# Side-chain substitutions in a nanobody against a Candida SRR1-like protein

The target is an SRR1-like domain-containing protein from Candida.

Target sequence: MDYGQIIRTSKLFQDISLSLENIEISTIRCLALGSPSESKNARFQLALLIELQQLLDAEVSLYDPIFNEKDNEILKDFTIEKEFTSDSSKTLYFLPHASLELTEEVLNTNQPKYFLANDVIAHTDRLTKKKLADNYPTLSIIVHLLGENKVDDGFTRVSRKRFKEPVITYDIDSVYFDKVQISRYLHTNKNDAWGTSFTDLAYHYIS

Starting nanobody, numbered sequentially along the chain: DVQLVESGGGLVQPGGSLRLSCAASESIRGLLILAWYRQGPGEQRELVAVISNLKRPSYADSVKGRFTISRDNAKNMVYLLMSNLRPEDTAVYYCNRAEKPPWGQGTQVTVSS

Co-folded model of the target and the binder:
Amino acid sequence: MDYGQIIRTSKLFQDISLSLENIEISTIRCLALGSPSESKNARFQLALLIELQQLLDAEVSLYDPIFNEKDNEILKDFTIEKEFTSDSSKTLYFLPHASLELTEEVLNTNQPKYFLANDVIAHTDRLTKKKLADNYPTLSIIVHLLGENKVDDGFTRVSRKRFKEPVITYDIDSVYFDKVQISRYLHTNKNDAWGTSFTDLAYHYIS
Amino acid sequence: DVQLVESGGGLVQPGGSLRLSCAASESIRGLLILAWYRQGPGEQRELVAVISNLKRPSYADSVKGRFTISRDNAKNMVYLLMSNLRPEDTAVYYCNRAEKPPWGQGTQVTVSS
């Protein structure tokens, strides 16, 4: 199976390429890739990483603690490094299947501007606003800012429940950003070839 | 927005060749990918070939080895050289960037004896 050919000719890759136009990216930092030797999903995620590298002519920095000996051989031509010093203005962060904990850590430590990862709305939807704010403060602010932007799509979600979540006070001044935009790939992130490898993948611009 | 205009289609015999041209209204240097698509009668539009800003091409399996995509950033042109044409290549051919509307009028390619 030619994983690269499948990615290169996909609508998903076309849509991601549109999202990244006119952005100067010199480095891709990839976390939570998974194990290419053990997982077909990880092999497709690696293929996307390789195609992004070639599209952007970028250097790649990888890390996932799950990498085994076979993975290190597959990835031998990449830089594998746990610690990464960020120039967020020229780095694309690619986190294809990160936990909320890792996502929060990356936001706080590396302060990404260009963030290709799980749709933060979809990924946090299982938590109440209070639980999200208590456990993942930076993610909570991102979700809050994205919620404010929904008002202009012609539909306003009206709560039908008698009880509402407690009012949350968001400390916008505590984070490195004041604006977030999201591009979703809802119609193209699934197909028969890669199945669920890119479920809820989205591009976030954090500025 | 960049407007893309297709030309160069026509009637050819099986085994023949054609070169399609796509002229852009503005610079294409910043466009990460450009592609050719085709739509046969009663069919959905399908990807034929894609080329990156670094001139790396990729092809649908049905045309691999027979078609060549190229881009000339200085002239703001994208080309599709079609060789060893078959009746099933009959379609309207479109040039676009990532299936982003609006589509051009396309250029008709008809392969028939």

Every structure here is a prediction, and every change in binding is a computer model's judgment of that structure, not a measurement.

## Round 1: R56→F

We begin in the binder's CDR2, where R56 forms a salt bridge with target E51, hydrogen-bonds to Q54 and lies against the similarly charged R8. With phenylalanine there, the predicted effect is negative. The ring only grazes target Q54, and losing the polar bonds probably costs more than removing the charge repulsion gains. We keep the starting design.

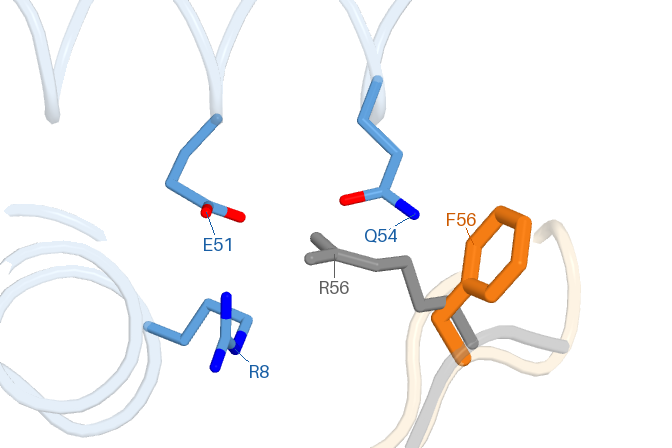
R56→F near target R8, E51 and Q54, with the old side chain gray, the new one orange and target residues blue. Dashes in these pictures mark polar contacts in a single prediction; the text follows the consensus of the predictions, so the two can differ.

## Round 2: I33→Q

In CDR1, binder I33 rests against Q14 and S17 on a target helix. Glutamine gives a better predicted binder and becomes part of the running best. It hydrogen-bonds to both residues and reaches target F13 and L55, so a fuller fit may explain the gain. Binder R56 also moves clear of target R8.

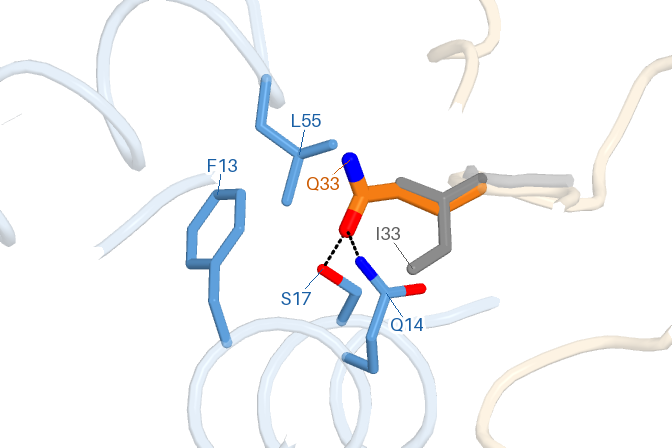
I33→Q among target F13, Q14, S17 and L55.

## Round 3: S58→T + A98→Y

Binder S58, in CDR2, hydrogen-bonds to target R8. A98, in CDR3, nestles against target Q14 and L18, with its backbone bonded to K11. The predicted effect is strongly negative, and the model cannot place this variant reliably. Tyrosine may overfill the alanine's space, or threonine may crowd the arginine. Neither is kept.

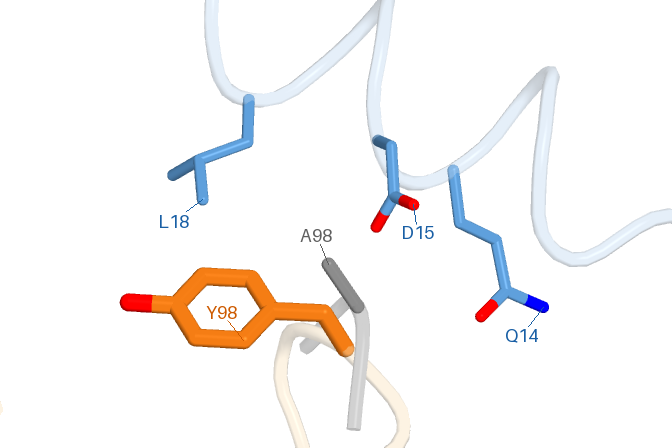
A98→Y beside target Q14, D15 and L18.

## Round 4: G30→S + L54→M + Y59→L

Binder G30 skims target E21 and N22, binder L54 skims target Q54, L55 and D57, and binder Y59 bonds to target Q5 through its backbone. Here the predicted effect is neutral, so the running best stands.

Serine stays peripheral, methionine settles against target D57, and leucine preserves the Q5 bond, which needs no tyrosine ring. Binder R56 regains its salt bridge to E51 but returns to R8's vicinity, changes that may offset each other.

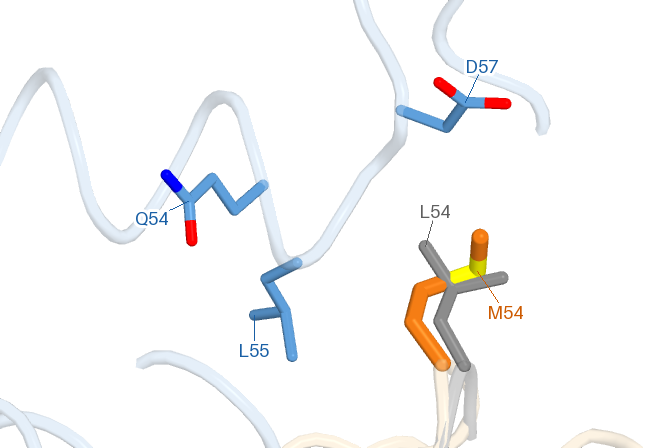
L54→M near target Q54, L55 and D57.

## Round 5: L32→I + L54→N + R56→Y

Binder L32, in CDR1, fits among target S17, L20, E21 and L55, and its backbone bonds to E21. Binder L54 makes only light contact, while R56 now bonds to the backbone of target Q54.

This is a much poorer predicted binder, with no dependable docked structure, and we discard it. Isoleucine branches nearer the backbone and may fit badly, while tyrosine removes the arginine's charge; we cannot separate their contributions from asparagine's.

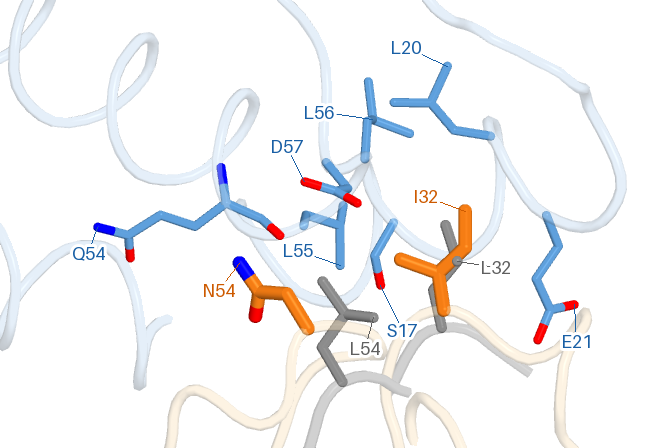
L32→I + L54→N with target S17, L20, E21, Q54, L55, L56 and D57.

## Round 6: L31→I + S58→E + E99→T

On the binder, L31 brushes target E21, S58 bonds to target R8, and E99 leans on target K11. The predicted effect is sharply negative, leaving the binding position uncertain and the running best unchanged. Glutamate facing arginine sounds attractive, but it may be too long for serine's place. Losing the acid beside K11 could also matter.

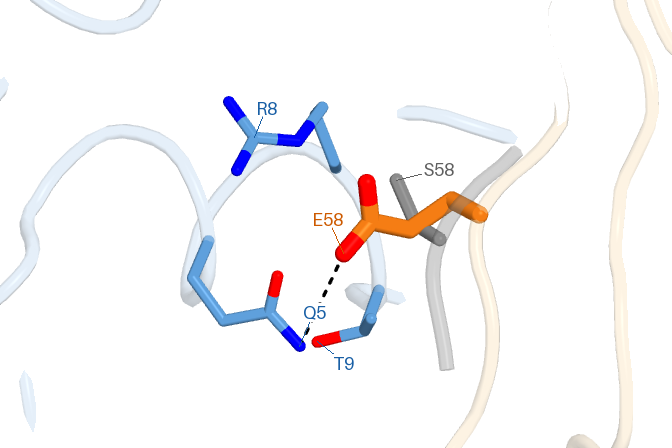
S58→E near target Q5, R8 and T9.

## Round 7: L32→F + S58→P + K100→T

Binder L32 sits by target L20 and L55, S58 supplies its hydrogen bond to target R8, and K100, in CDR3, just reaches target L18. We get a far poorer predicted binder, which the model cannot dock with confidence, and drop it. Proline lacks serine's hydroxyl and constrains the backbone, though the larger ring at binder position 32 is another suspect.

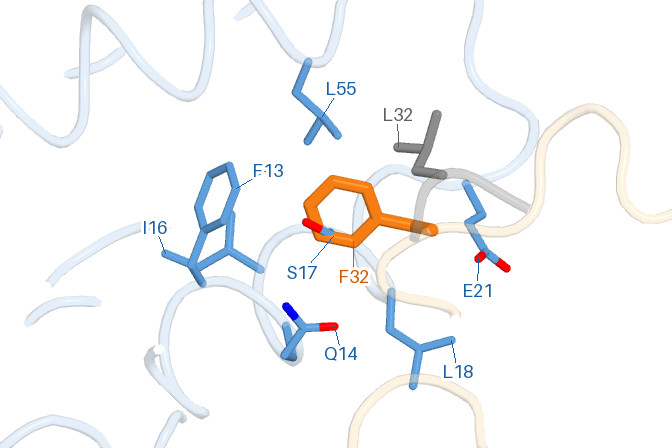
L32→F, with the variant laid onto the earlier design's pose, among target F13, Q14, S17, L18, E21 and L55.

## Round 8: V50→Y + S58→I

Binder V50 lies at the fringe of target R8 and Q14, near the bond between binder S58 and R8. Substituting both has a large negative predicted effect, and no trustworthy complex emerges. Both side chains grow, so crowding against the target helix is plausible, and isoleucine cannot supply serine's bond. The running best stays.

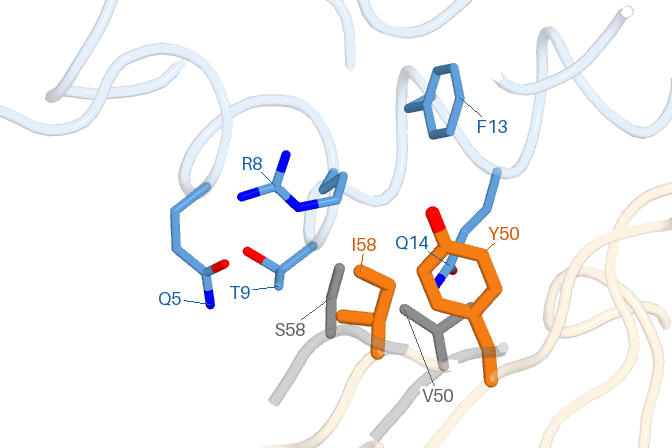
V50→Y + S58→I facing target Q5, R8, T9, F13 and Q14.

## Round 9: G30→N + L31→F + R56→L

Binder G30 and L31 have glancing contact with target E21, while binder R56 bonds to the backbone of target Q54. The variant is a much poorer predicted binder and is set aside, its placement unresolved. Leucine cannot make arginine's side-chain bond, which echoes round 1, but the CDR1 substitutions may contribute.

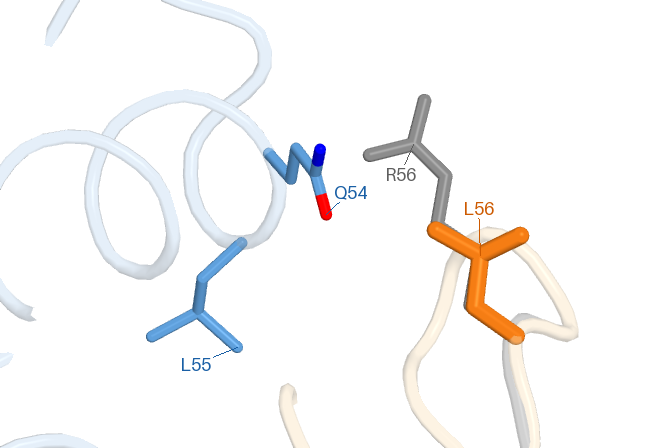
R56→L beside target Q54 and L55.

## Round 10: R56→K + E99→G

This pair replaces binder R56, with its bond to target Q54's backbone, and binder E99, which rests on target K11. The predicted effect is heavily negative, and neither carries forward.

Lysine still hydrogen-bonds to target Q54 but sits near the positive R8. Glycine only skims target K11 and Q14, although binder K100 gains contact with L18. Repulsion, lost packing and a looser CDR3 are all possible causes.

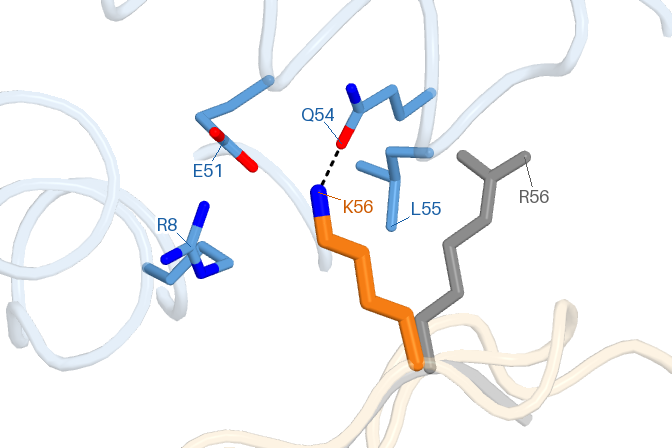
R56→K with target R8, E51, Q54 and L55.

## Round 11: L31→F + Q33→L

Back in CDR1, binder L31 scarcely meets target E21, while Q33 touches target F13 and L55 and hydrogen-bonds to Q14 and S17. The predicted effect is positive, and both substitutions enter the running best.

Phenylalanine lies more fully against E21. Leucine keeps glutamine's neighbors without its hydrogen bonds, so those bonds appear dispensable. Both residues branch farther from the backbone than the original isoleucine, suggesting that shape matters here, though phenylalanine may share the credit.

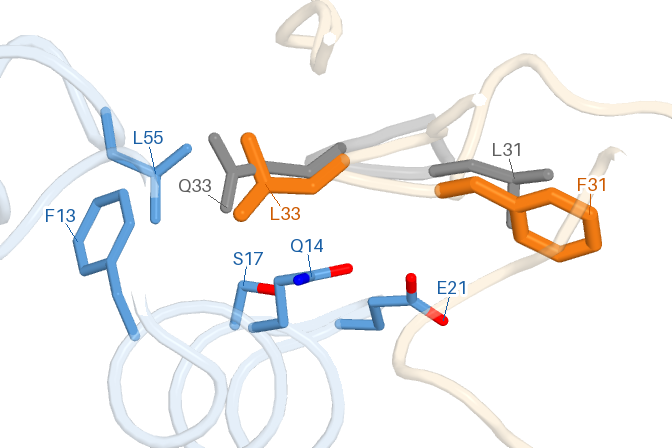
L31→F + Q33→L against target F13, Q14, S17, E21 and L55.

## Round 12: F31→M + L54→I + A98→S

Binder F31 lies against target E21, binder L54 loosely borders target Q54, L55 and D57, and binder A98 tucks against target Q14 and L18. The result is a poorer predicted binder, which we leave behind.

All the new side chains make only faint contact, and the backbone bond at binder position 98 disappears. That loosening probably outweighs new contacts from binder N53 to target L55's backbone and from binder R56 to target R8.

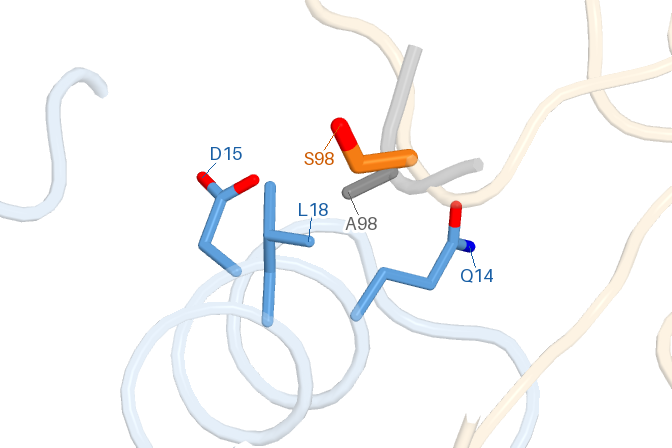
A98→S near target Q14, D15 and L18.

## Round 13: L54→I + Y59→K

Binder L54 is in light contact around target D57, and Y59 holds target Q5 through its backbone. The predicted effect is strongly negative, so we retain the running best.

The binder shifts: isoleucine has no consistent partner, lysine grazes target Q54, and the bonds to Q5 and R8 vanish. New contacts form, including a salt bridge from binder R56 to target D57, but apparently do not compensate. Lysine's charge may be unwelcome near R8.

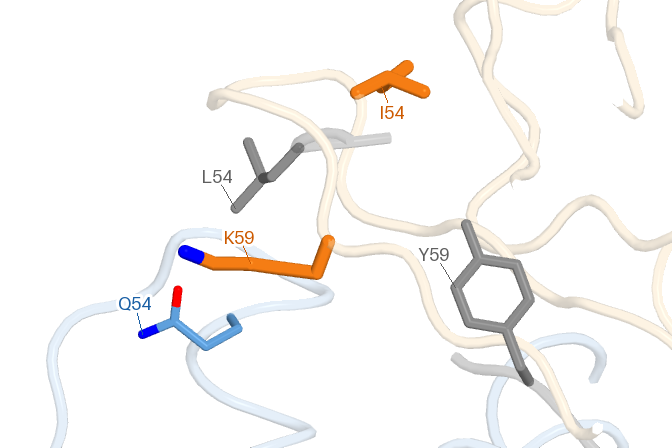
L54→I + Y59→K near target Q54, with the old binder laid onto the new pose.

## Round 14: G30→R + S58→I

Binder G30 sits at the edge of target E21 and N22, and S58 hydrogen-bonds to target R8. This combination is a poorer predicted binder and is not adopted.

Arginine remains peripheral, forming no salt bridge with E21. Isoleucine still touches R8 but loses the hydrogen bond, the likeliest cost, despite a new bond from binder D61 to target Q5.

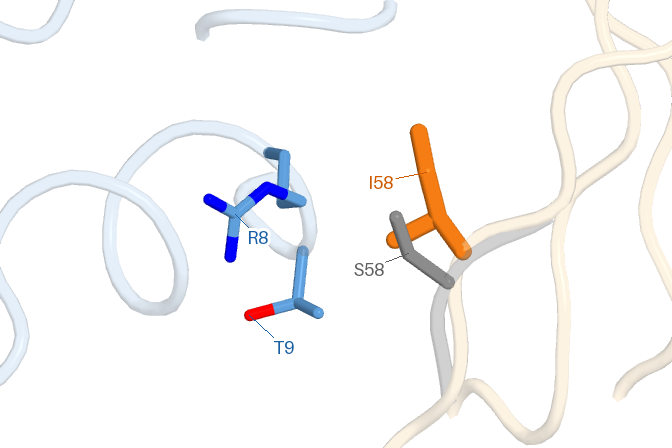
S58→I beside target R8 and T9.

## Round 15: R29→S + N53→V + L54→R

Binder R29 has no lasting target contact, N53 brushes target L55, and binder L54 skims target Q54, L55 and D57. Together, the substitutions make a better predicted binder, which becomes the running best.

Serine stays out of contact and valine remains marginal, while arginine lies against target D57. Opposite charges may help, although no salt bridge appears. Methionine also reached D57, in a round with no net gain, so contact alone seems insufficient, and we cannot credit arginine by itself.

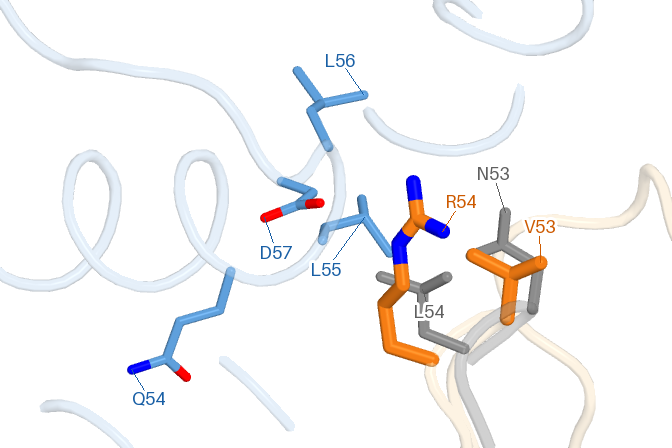
N53→V + L54→R with target Q54, L55, L56 and D57.

## Round 16: L32→Y + A98→N

Binder L32 fills its site among target S17, L20, E21 and L55. Binder A98 touches target Q14 and L18, its backbone now bonded to Q14. The predicted effect is negative, and the running best holds.

Tyrosine keeps leucine's contacts and adds target L56, asparagine bonds to Q14's backbone, and binder R54 bonds to target L55's backbone. However, binder L33 loses L55. The larger ring may displace its neighbor, but the contacts do not clearly explain the decline.

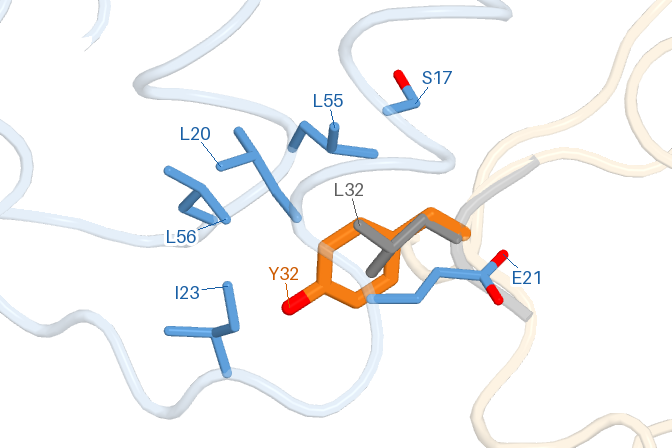
L32→Y among target S17, L20, E21, I23, L55 and L56.

## Round 17: L32→D + L33→H

Binder L32 and L33 together cover target F13, Q14, S17, L20, E21 and L55. With aspartate and histidine, we have a far poorer predicted binder, lacking any reliable placement, and neither is kept. Burying an acid among leucines and beside target E21 is probably costly, and histidine's rigid ring may fit poorly.

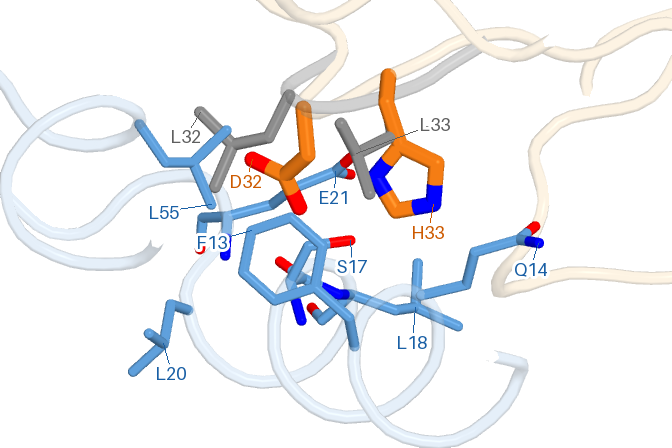
L32→D + L33→H, with the variant laid onto the earlier design's pose, near target F13, Q14, S17, L20, E21 and L55.

## The resulting design

The best design overall comes from round 15 and carries R29→S + L31→F + I33→L + N53→V + L54→R. It is a far better predicted binder than the starting nanobody, with a confidently modelled interface.

Final sequence: DVQLVESGGGLVQPGGSLRLSCAASESISGFLLLAWYRQGPGEQRELVAVISVRKRPSYADSVKGRFTISRDNAKNMVYLLMSNLRPEDTAVYYCNRAEKPPWGQGTQVTVSS

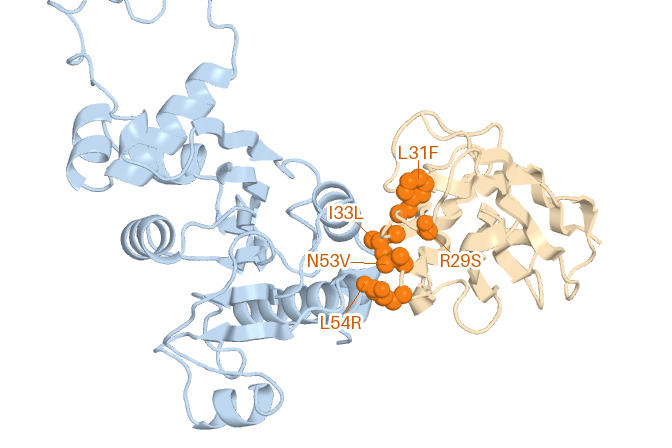
The whole final complex, with the target pale blue, the binder pale orange and side chains that differ from the start as orange spheres.

## What this target wants from a binder

The predictions favor leucines at binder positions 32 and 33, covering the patch around target F13, S17, L20 and L55. Glutamine also suits position 33. Near target R8, they favor a small hydrogen-bonding serine at binder position 58 and arginine at 56, which reaches target E51 and Q54. Binder position 98 does best as a compact alanine against target Q14 and L18, with E99 beside target K11.

Further support comes from contacts whose binder residues were never varied: Y37 to target Q14, L47 to T9 and R97 to E21. Binder position 59 holds target Q5 through its backbone, with either tyrosine or leucine. At the edges, the predictions favor binder F31 near target E21 and binder R54 near target D57, though each arrived with other substitutions.

They argue against an aromatic replacement for binder R56 and, from combined substitutions only, against charge or extra bulk at 32, losing serine at 58, enlarging 98 and placing lysine at 59.